# Binding a mixed surface on a nuclear transport factor 2 family protein

How can a small helical protein cover a surface that is greasy in some places and polar in others? The site on this nuclear transport factor 2 family protein from Sphingomonas is mostly β-strand, with aliphatic and aromatic side chains lying beside charged groups and a loop of exposed backbone. A binder has to bury the nonpolar parts without leaving polar groups short of partners.

Target sequence: MKHNFFLMAAAPLLIAAAPGWKTQALASAAPYIDKANSDWERAIVSGNAAVLSAPYAANGVFIAPDGTAIHGNAGVKTMYARRPTGVKVLRATIHSDGRTAADPDDVYEWGSAQMTLLSKGKERLVVGRYLTVWHRSGKQWLITHNIAF

Starting minibinder, 78 residues: MKEFFLEVKDEFLDIIDNEKDAKIFAKKLRKLYKKVKKALKKNSSTIVKTLKLVLKLLAYMIPDEELKEEVIEELKKS

Predicted starting complex, target first:
């Protein structure tokens, strides 16, 4: 007499999506985001348009606080190179508030940026909010969208 | 298009800076998203397309995980 050792049916196991892809996307993007933010703090003071524009994709978009849309890495470089006469940035700081991934290739980062401006002998503190969309392109990450408020 | 951006940017900042109640956050976000979608149908500008994307991303800030996932999925379908 043989025992049947298949006595219990296991319910199908529904495996939830593993959280590892978000952690991996965030870790992959982090050096690019952190470098761009650190570079911005120095380059906006020095007026280095090449450094300020370098993180943008060729077809990336920047929406300035006044609602002007600037297209592409080249457009961003041109915008920064045409700085208004008589206004100097003395100091600049980014405070990153958070970041997350929507999929393995798209990470967003948001926070605030502040600048001390010198104009007509007067210093003025300007603070703005931002959200930046980073997209994976091969082994690197580039800005596809940046909106400043 | 700049005028539309300036009209709605205070609504964005109001949500981000002042809304701690997840249900109210989600309600304001959905309302603003409908406004931006309506504008996109009338004028397919870079500004309006970017605002639509940004509103989808603001859903990730909802401080309630269940409601956050619900809103994210809702906005993905539109």
């Amino acid at each position: 007499m043989k025992h049947n050792f298949f006595l219990m049916a296991a319910a199908p196991l529904l495996i939830a999506a593993a959280p590892g892809w978000k952690t991996q996307a965030l870790a992959s993007a982090a050096p690019y985001i952190d470098k761009a933010n650190s570079d911005w703090e120095r380059a906006i003071v020095s007026g280095n348009a090449a450094v300020l524009s370098a993180p943008y994709a060729a077809n990336g978009v920047f929406i300035a606080p006044d609602g002007t849309a600037i297209h592409g890495n080249a457009g961003v470089k041109t915008m920064y190179a045409r700085r208004p006469t008589g206004v100097k940035v003395l100091r600049a700081t980014i405070h990153s508030d958070g970041r997350t991934a929507a999929d393995p290739d798209d990470v967003y980062e948001w926070g605030s940026a502040q600048m001390t401006l010198l104009s007509k002998g007067k210093e003025r503190l300007v603070v703005g909010r931002y959200l930046t969309v980073w997209h994976r392109s091969g082994k690197q990450w580039l800005i596809t969208h940046n909106i400043a408020f | 298009m700049k005028e539309f951006f300036l009209e709605v940017k205070d609504e964005f900042l109001d949500i981000i800076d002042n809304e701690k109640d997840a249900k109210i956050f989600a309600k304001k976000l959905r309302k603003l998203y409908k406004k931006v979608k309506k504008a996109l149908k009338k004028n397919s500008s870079t500004i309006v397309k970017t605002l639509k994307l940004v509103l989808k991303l603001l859903a990730y800030m909802i401080p309630d995980e269940e409601l956050k996932e619900e809103v994210i999925e809702e906005l993905k379908k539109s």

All structures and outcomes here are computed, and none has been confirmed by experiment. The binder meets the target with helices 1 and 3. Each step makes substitutions in the working design, the best binder so far, and is compared with it.

## Helix 3 on the strands, helix 1 at the loop

Step 1. Is V54G a gain, a loss or neutral for binding?

Result: A large predicted loss. V54 in helix 3 rests on target L131 and I147, which glycine hardly reaches, and binder L13 leaves target F149. Removing nonpolar packing probably costs this particular design its fit.

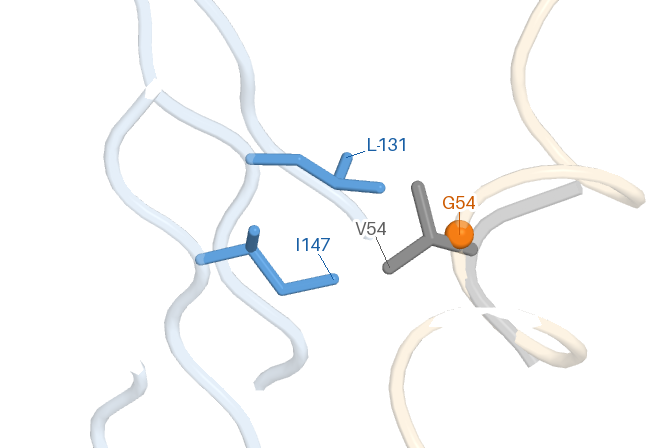
V54G beside target L131 and I147, with the old side chain gray, the new residue orange and target residues blue. The close-ups each come from a single predicted structure, whose polar contacts are dashed; the discussion ignores those that don't recur across predictions.

Step 2. Does the K2F variant lose affinity for the target?

Result: Yes, predicted affinity falls sharply. K2 in helix 1 lies against target G67 and T68 and hydrogen-bonds to T68. Phenylalanine keeps only G67, and binder F5 loses target P65. A nonpolar ring seems ill suited to this polar edge.

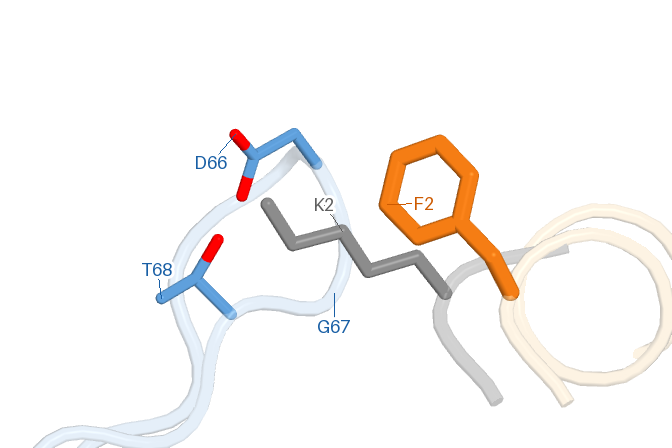
K2F near target D66, G67 and T68.

Step 3. Is it true that L57Q, Y60K and M61F together leave binding unaffected?

Result: No, predicted binding drops steeply. Q57 loses target L131 and only grazes Y108, while K60 gives up target T100 and Y108. F61 keeps the methionine's contact with target W110, but the binder shifts and its L53 leaves target H145. Polar groups may suit this aromatic patch poorly, though no substitution can be singled out.

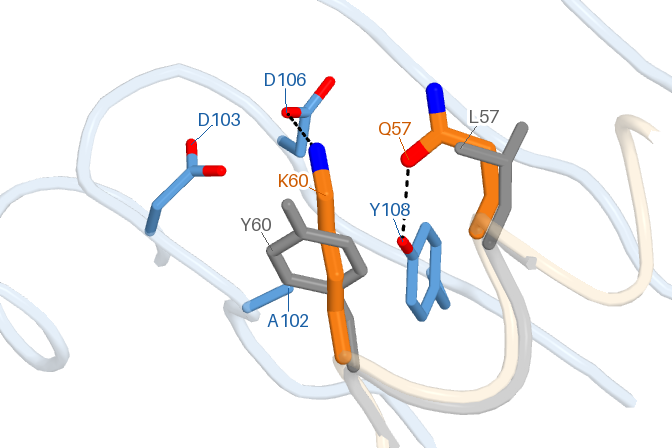
L57Q and Y60K near target A102, D103, D106 and Y108, with the old binder laid onto the new pose.

Step 4. Does the K2M variant bind more tightly than the working design?

Result: No, binding is predicted to be much weaker. Methionine touches target T68 but loses G67 and the hydrogen bond. Binder F5 and V54 also lose target P65 and L131, respectively. A flexible chain without lysine's charged tip is apparently not enough.

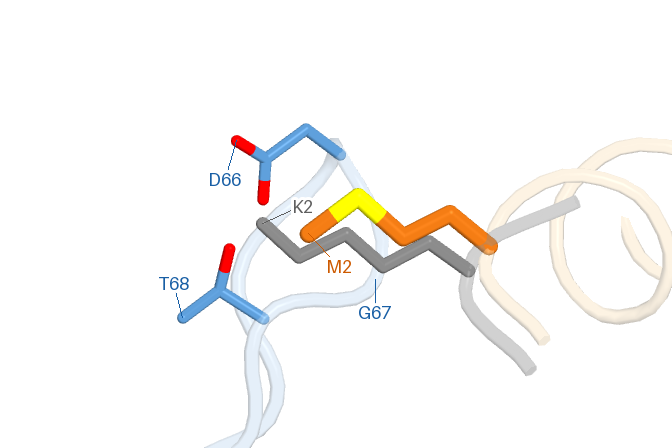
K2M near target D66, G67 and T68.

Step 5. Is K9T affinity-enhancing, affinity-reducing or affinity-neutral?

Result: Affinity-neutral in the prediction, so K9 stays. The shorter threonine loses the hydrogen bond to the backbone of target P65 but still meets target F149. That bond seems to add little.

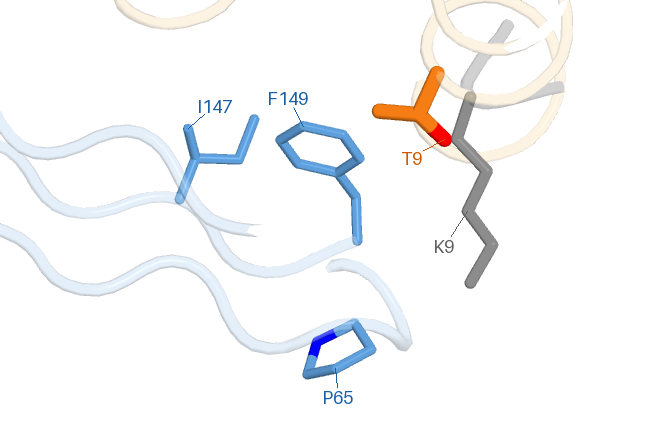
K9T near target P65, I147 and F149.

Step 6. True or false: would F5P favor binding?

Result: False, it is predicted to disfavor binding strongly. F5 spans target I63, P65, D66, G67, I147 and F149, linking the loop to the strands. Proline removes that ring and may distort helix 1, and the variant cannot be placed reliably on the target.

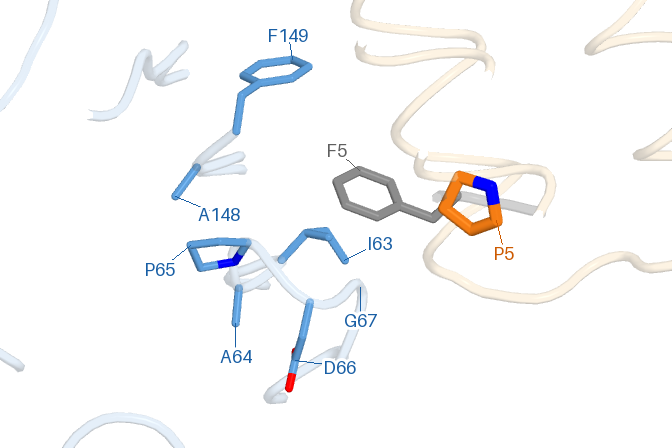
F5P near target I63, P65, D66, G67 and F149.

Step 7. Do K2Y, L6A and T50V amount to a gain, a loss or no change?

Result: A large predicted loss. The original residues meet target G67 and T68 (K2), D66 (L6), and I63 and H145 (T50). The variant's placement is too uncertain to read new contacts. Losing K2 fits steps 2 and 4, but the three effects are not separated.

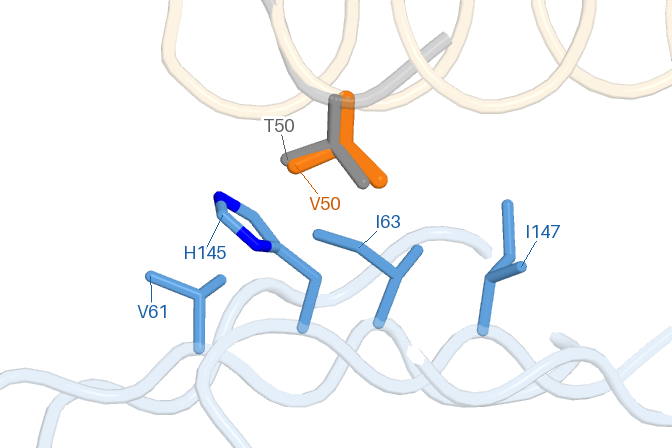
T50V near target V61, I63, H145 and I147.

Step 8. Does the F5M variant lose affinity?

Result: Yes, much of the predicted affinity is lost. Methionine retains only target I63, and a new contact between binder I47 and target A69 does not compensate. Position 5 appears to need a broad ring as well as nonpolar character.

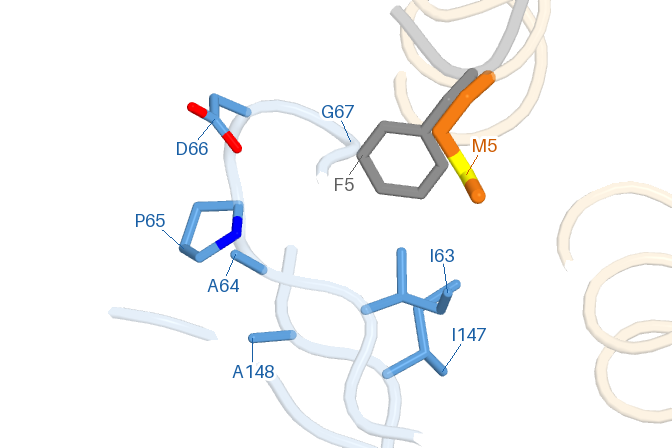
F5M near target I63, P65, D66, G67 and I147.

## The middle of helix 3 and its neighbors in helix 1

Step 9. Is it true that T50I leaves binding unaffected?

Result: No, predicted binding drops sharply. Isoleucine adds target V61 and I147 to threonine's I63 and H145. Elsewhere, binder F5, V54 and Y60 lose target P65, L131 and Y108, respectively. The extra bulk may prop the binder away from the surface.

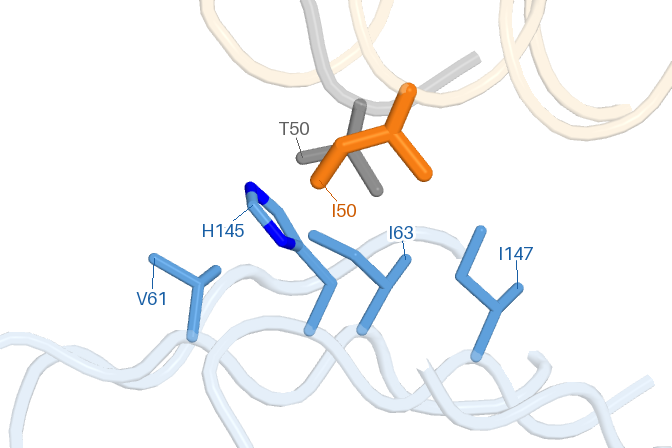
T50I among target V61, I63, H145 and I147.

Step 10. Does the L6F, I47N, L51F variant bind more tightly?

Result: No, predicted binding is weaker. F6 keeps target D66. Positions 47 and 51, previously marginal, now engage: N47 meets target I63 and hydrogen-bonds to the G67 backbone, and F51 reaches target F149. However, binder K2 loses its hydrogen bond and F5 loses target P65 and I147, so the new contacts may come at the expense of better ones.

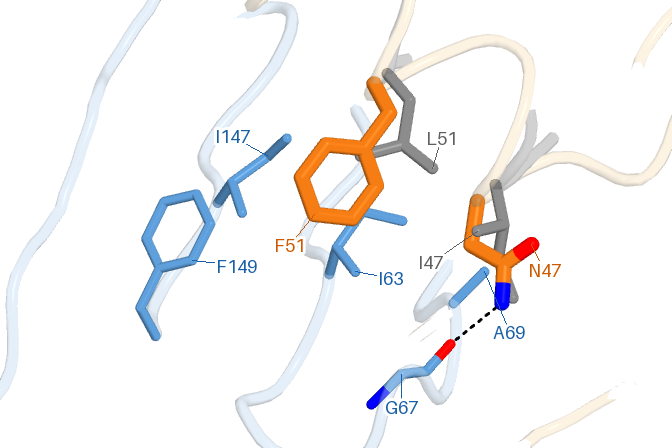
I47N and L51F near target I63, G67, A69, I147 and F149.

Step 11. Does L6M enhance affinity, reduce it or leave it alone?

Result: It is predicted to be affinity-neutral, and L6 stays. Methionine lies against target D66 as leucine does. The K2 hydrogen bond and the contact of F5 with target P65 both disappear, so those losses alone are unlikely to explain the earlier drops.

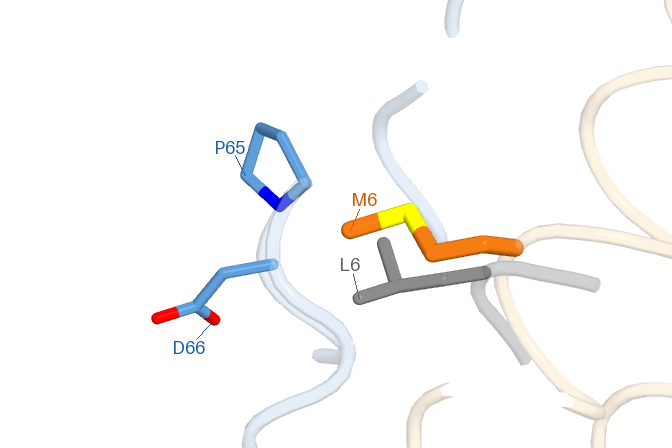
L6M near target P65 and D66.

Step 12. True or false: would Y60E favor binding?

Result: False, the predicted penalty is large. Y60 covers target T100 and Y108, whereas glutamate only brushes T100. A short, charged side chain probably cannot replace the ring's packing.

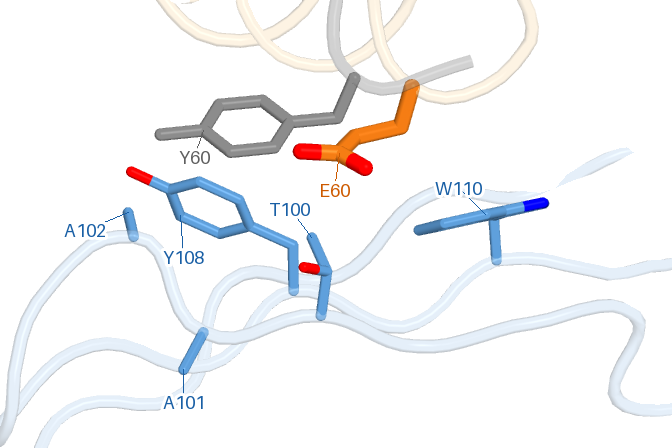
Y60E near target T100, A102, Y108 and W110.

Step 13. Is L51M a gain, a loss or neutral?

Result: A predicted loss. Both side chains only skim target I147, so local contacts do not explain it. Binder F5 and K9 both let go of target P65, which may reflect a change in how helix 1 sits.

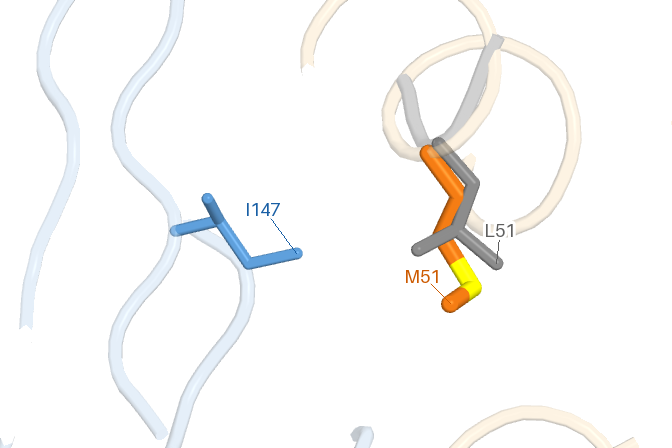
L51M beside target I147.

## The aromatic patch and the central strands

Step 14. Does the I47K, L57F, Y60F variant lose affinity?

Result: Yes, predicted affinity falls. Position 47 remains marginal. F57 adds target W110 to Y108 and L131, while F60 keeps target T100 but trades Y108 for A102. The K2 hydrogen bond and the contact of F5 with target P65 also go. The two rings may compete for room, but no substitution is isolated.

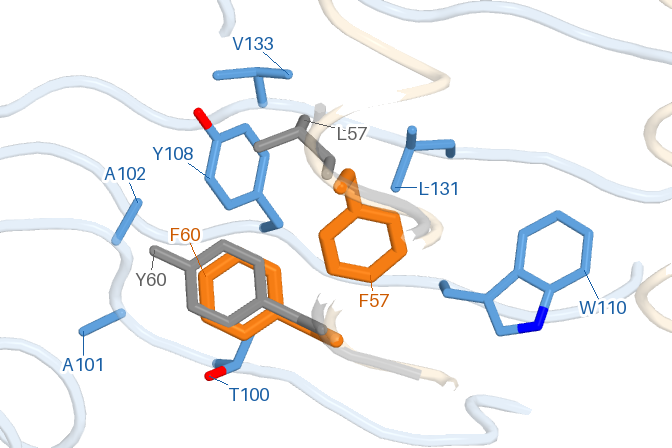
L57F and Y60F near target T100, A102, Y108, W110 and L131.

Step 15. Is it true that A39E, L53I and L57I leave binding unaffected?

Result: No, predicted binding rises greatly, and this variant becomes the working design. Position 39 in helix 2 has no lasting target contact before or after. I53 keeps target H145, and I57 adds target W110 to Y108 and L131. Binder L51 now reaches target F149, and Y60 reaches W110. The change in branching may seat helix 3 better, but the credit belongs to the three together.

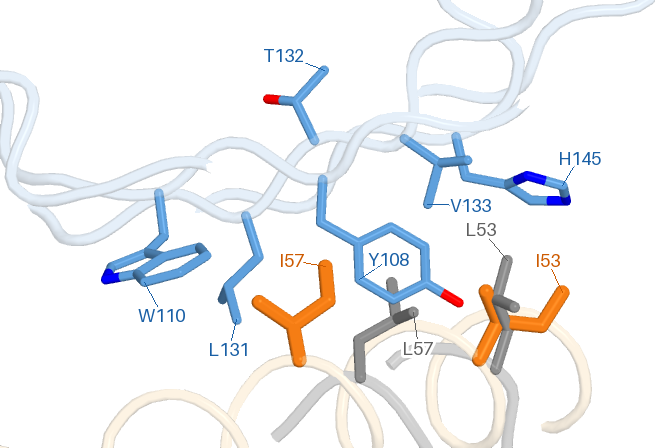
L53I and L57I near target Y108, W110, L131 and H145.

Step 16. Does the T50V variant bind more tightly than the working design?

Result: No, predicted binding is essentially unchanged, and T50 stays. Valine keeps target I63 and exchanges H145 for I147, while binder V54 replaces L51 against target F149. Valine matches threonine in size, so with step 9 this suggests that size matters more than the hydroxyl.

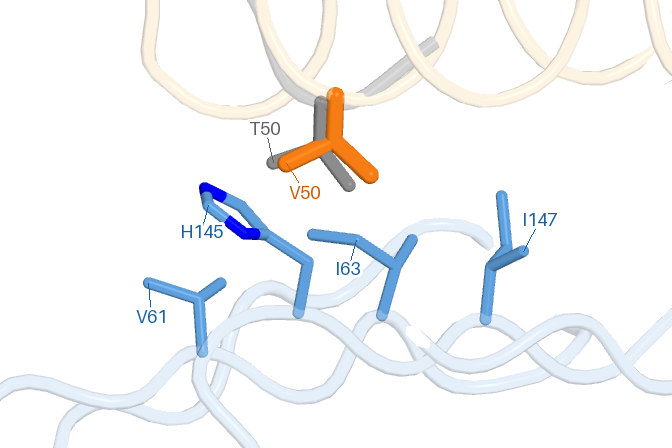
T50V among target V61, I63, H145 and I147.

Step 17. Are F12M, D17E and I57L together affinity-enhancing, affinity-reducing or affinity-neutral?

Result: Affinity-neutral as modelled, and none is kept. M12 holds target F149 but loses L131, E17 preserves the salt bridge with target R129, and L57 keeps target Y108, W110 and L131. Binder L58 and Y60 gain contacts as F5 and L51 lose some. Isoleucine at 57 thus seems dispensable in this combination.

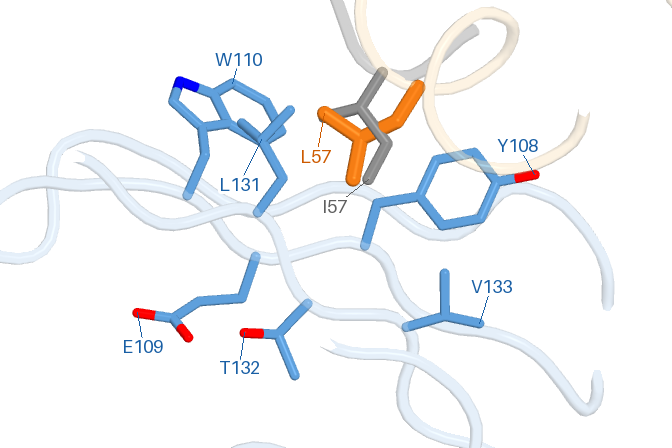
I57L near target Y108, W110 and L131.

Step 18. True or false: would T50E, L51F and Y60I favor binding?

Result: False, they are predicted to disfavor it strongly, and no dependable binding arrangement emerges. The substitutions put a charge where T50 meets target I63 and H145, enlarge L51 beside target I147 and F149, and remove the ring covering target T100, Y108 and W110. Any of these could contribute.

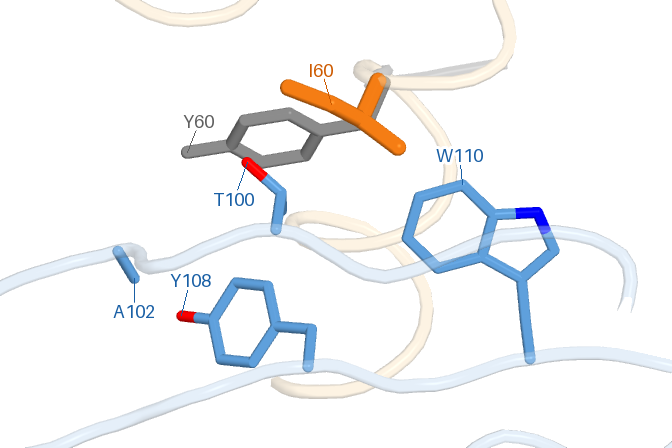
Y60I near target T100, A102, Y108 and W110, with the variant laid onto the earlier design's pose.

Step 19. In the current working design, is V54G a gain, a loss or neutral?

Result: A predicted gain, and it is kept. Glycine again hardly reaches target L131 and I147. Binder K2, L6 and T50 gain packing against target T68, D66 and I147, respectively, while L51 loses target F149 and I57 loses W110. The contacts do not fully explain the reversal from step 1. With A39E, L53I and L57I present, the freed space may let the binder settle differently.

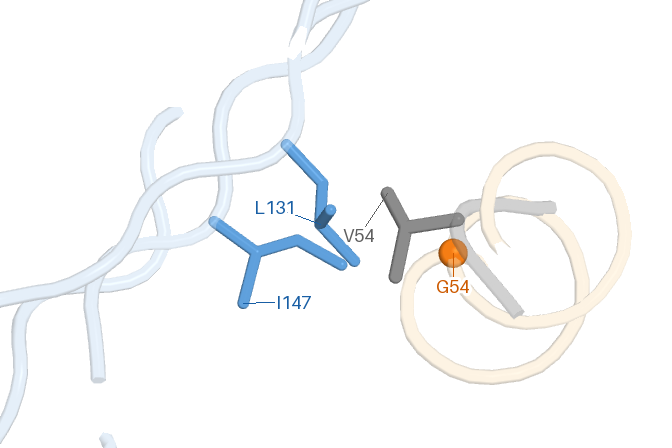
V54G beside target L131 and I147.

## The whole interface

The best design carries A39E, L53I, V54G and L57I. It is predicted to bind far better than the starting design, with a confidently modelled interface.

Final sequence: MKEFFLEVKDEFLDIIDNEKDAKIFAKKLRKLYKKVKKELKKNSSTIVKTLKIGLKILAYMIPDEELKEEVIEELKKS

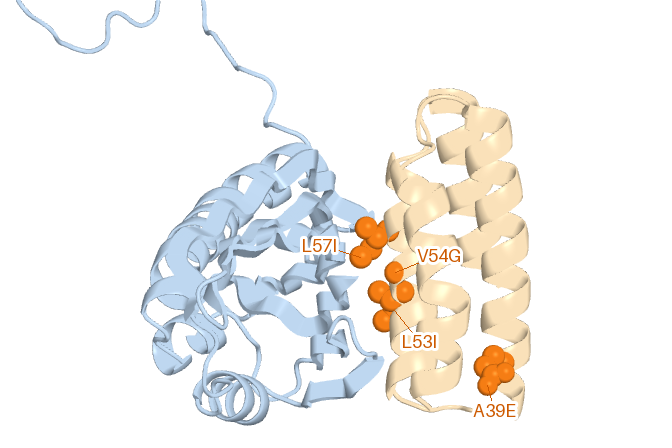
The final complex, with the target pale blue, the binder pale orange and the side chains that differ from the start as orange spheres.

On helix 1, the predictions favor lysine at position 2 beside target G67 and T68, and phenylalanine at 5 spanning the loop, I63, I147 and F149. Positions 6 and 9 accept methionine and threonine, respectively. Nonpolar residues at 12 and 13 cover target F149, and an acid at 17 pairs with target R129, although none of these three is tested alone.

On helix 3, they favor threonine or valine at 50 and leucine at 51. Branched aliphatic residues at 53 and 57 cover target H145, Y108 and L131, while tyrosine at 60 and methionine at 61 meet the patch around target W110. Position 54 depends on its setting, with valine favored in the starting design and glycine after the changes at 39, 53 and 57.

The predictions argue against nonpolar replacements for K2, losing the ring at 5, extra bulk at 50 and a charge at 60. They favor side chains that let both helices sit well together over those that merely add local contacts.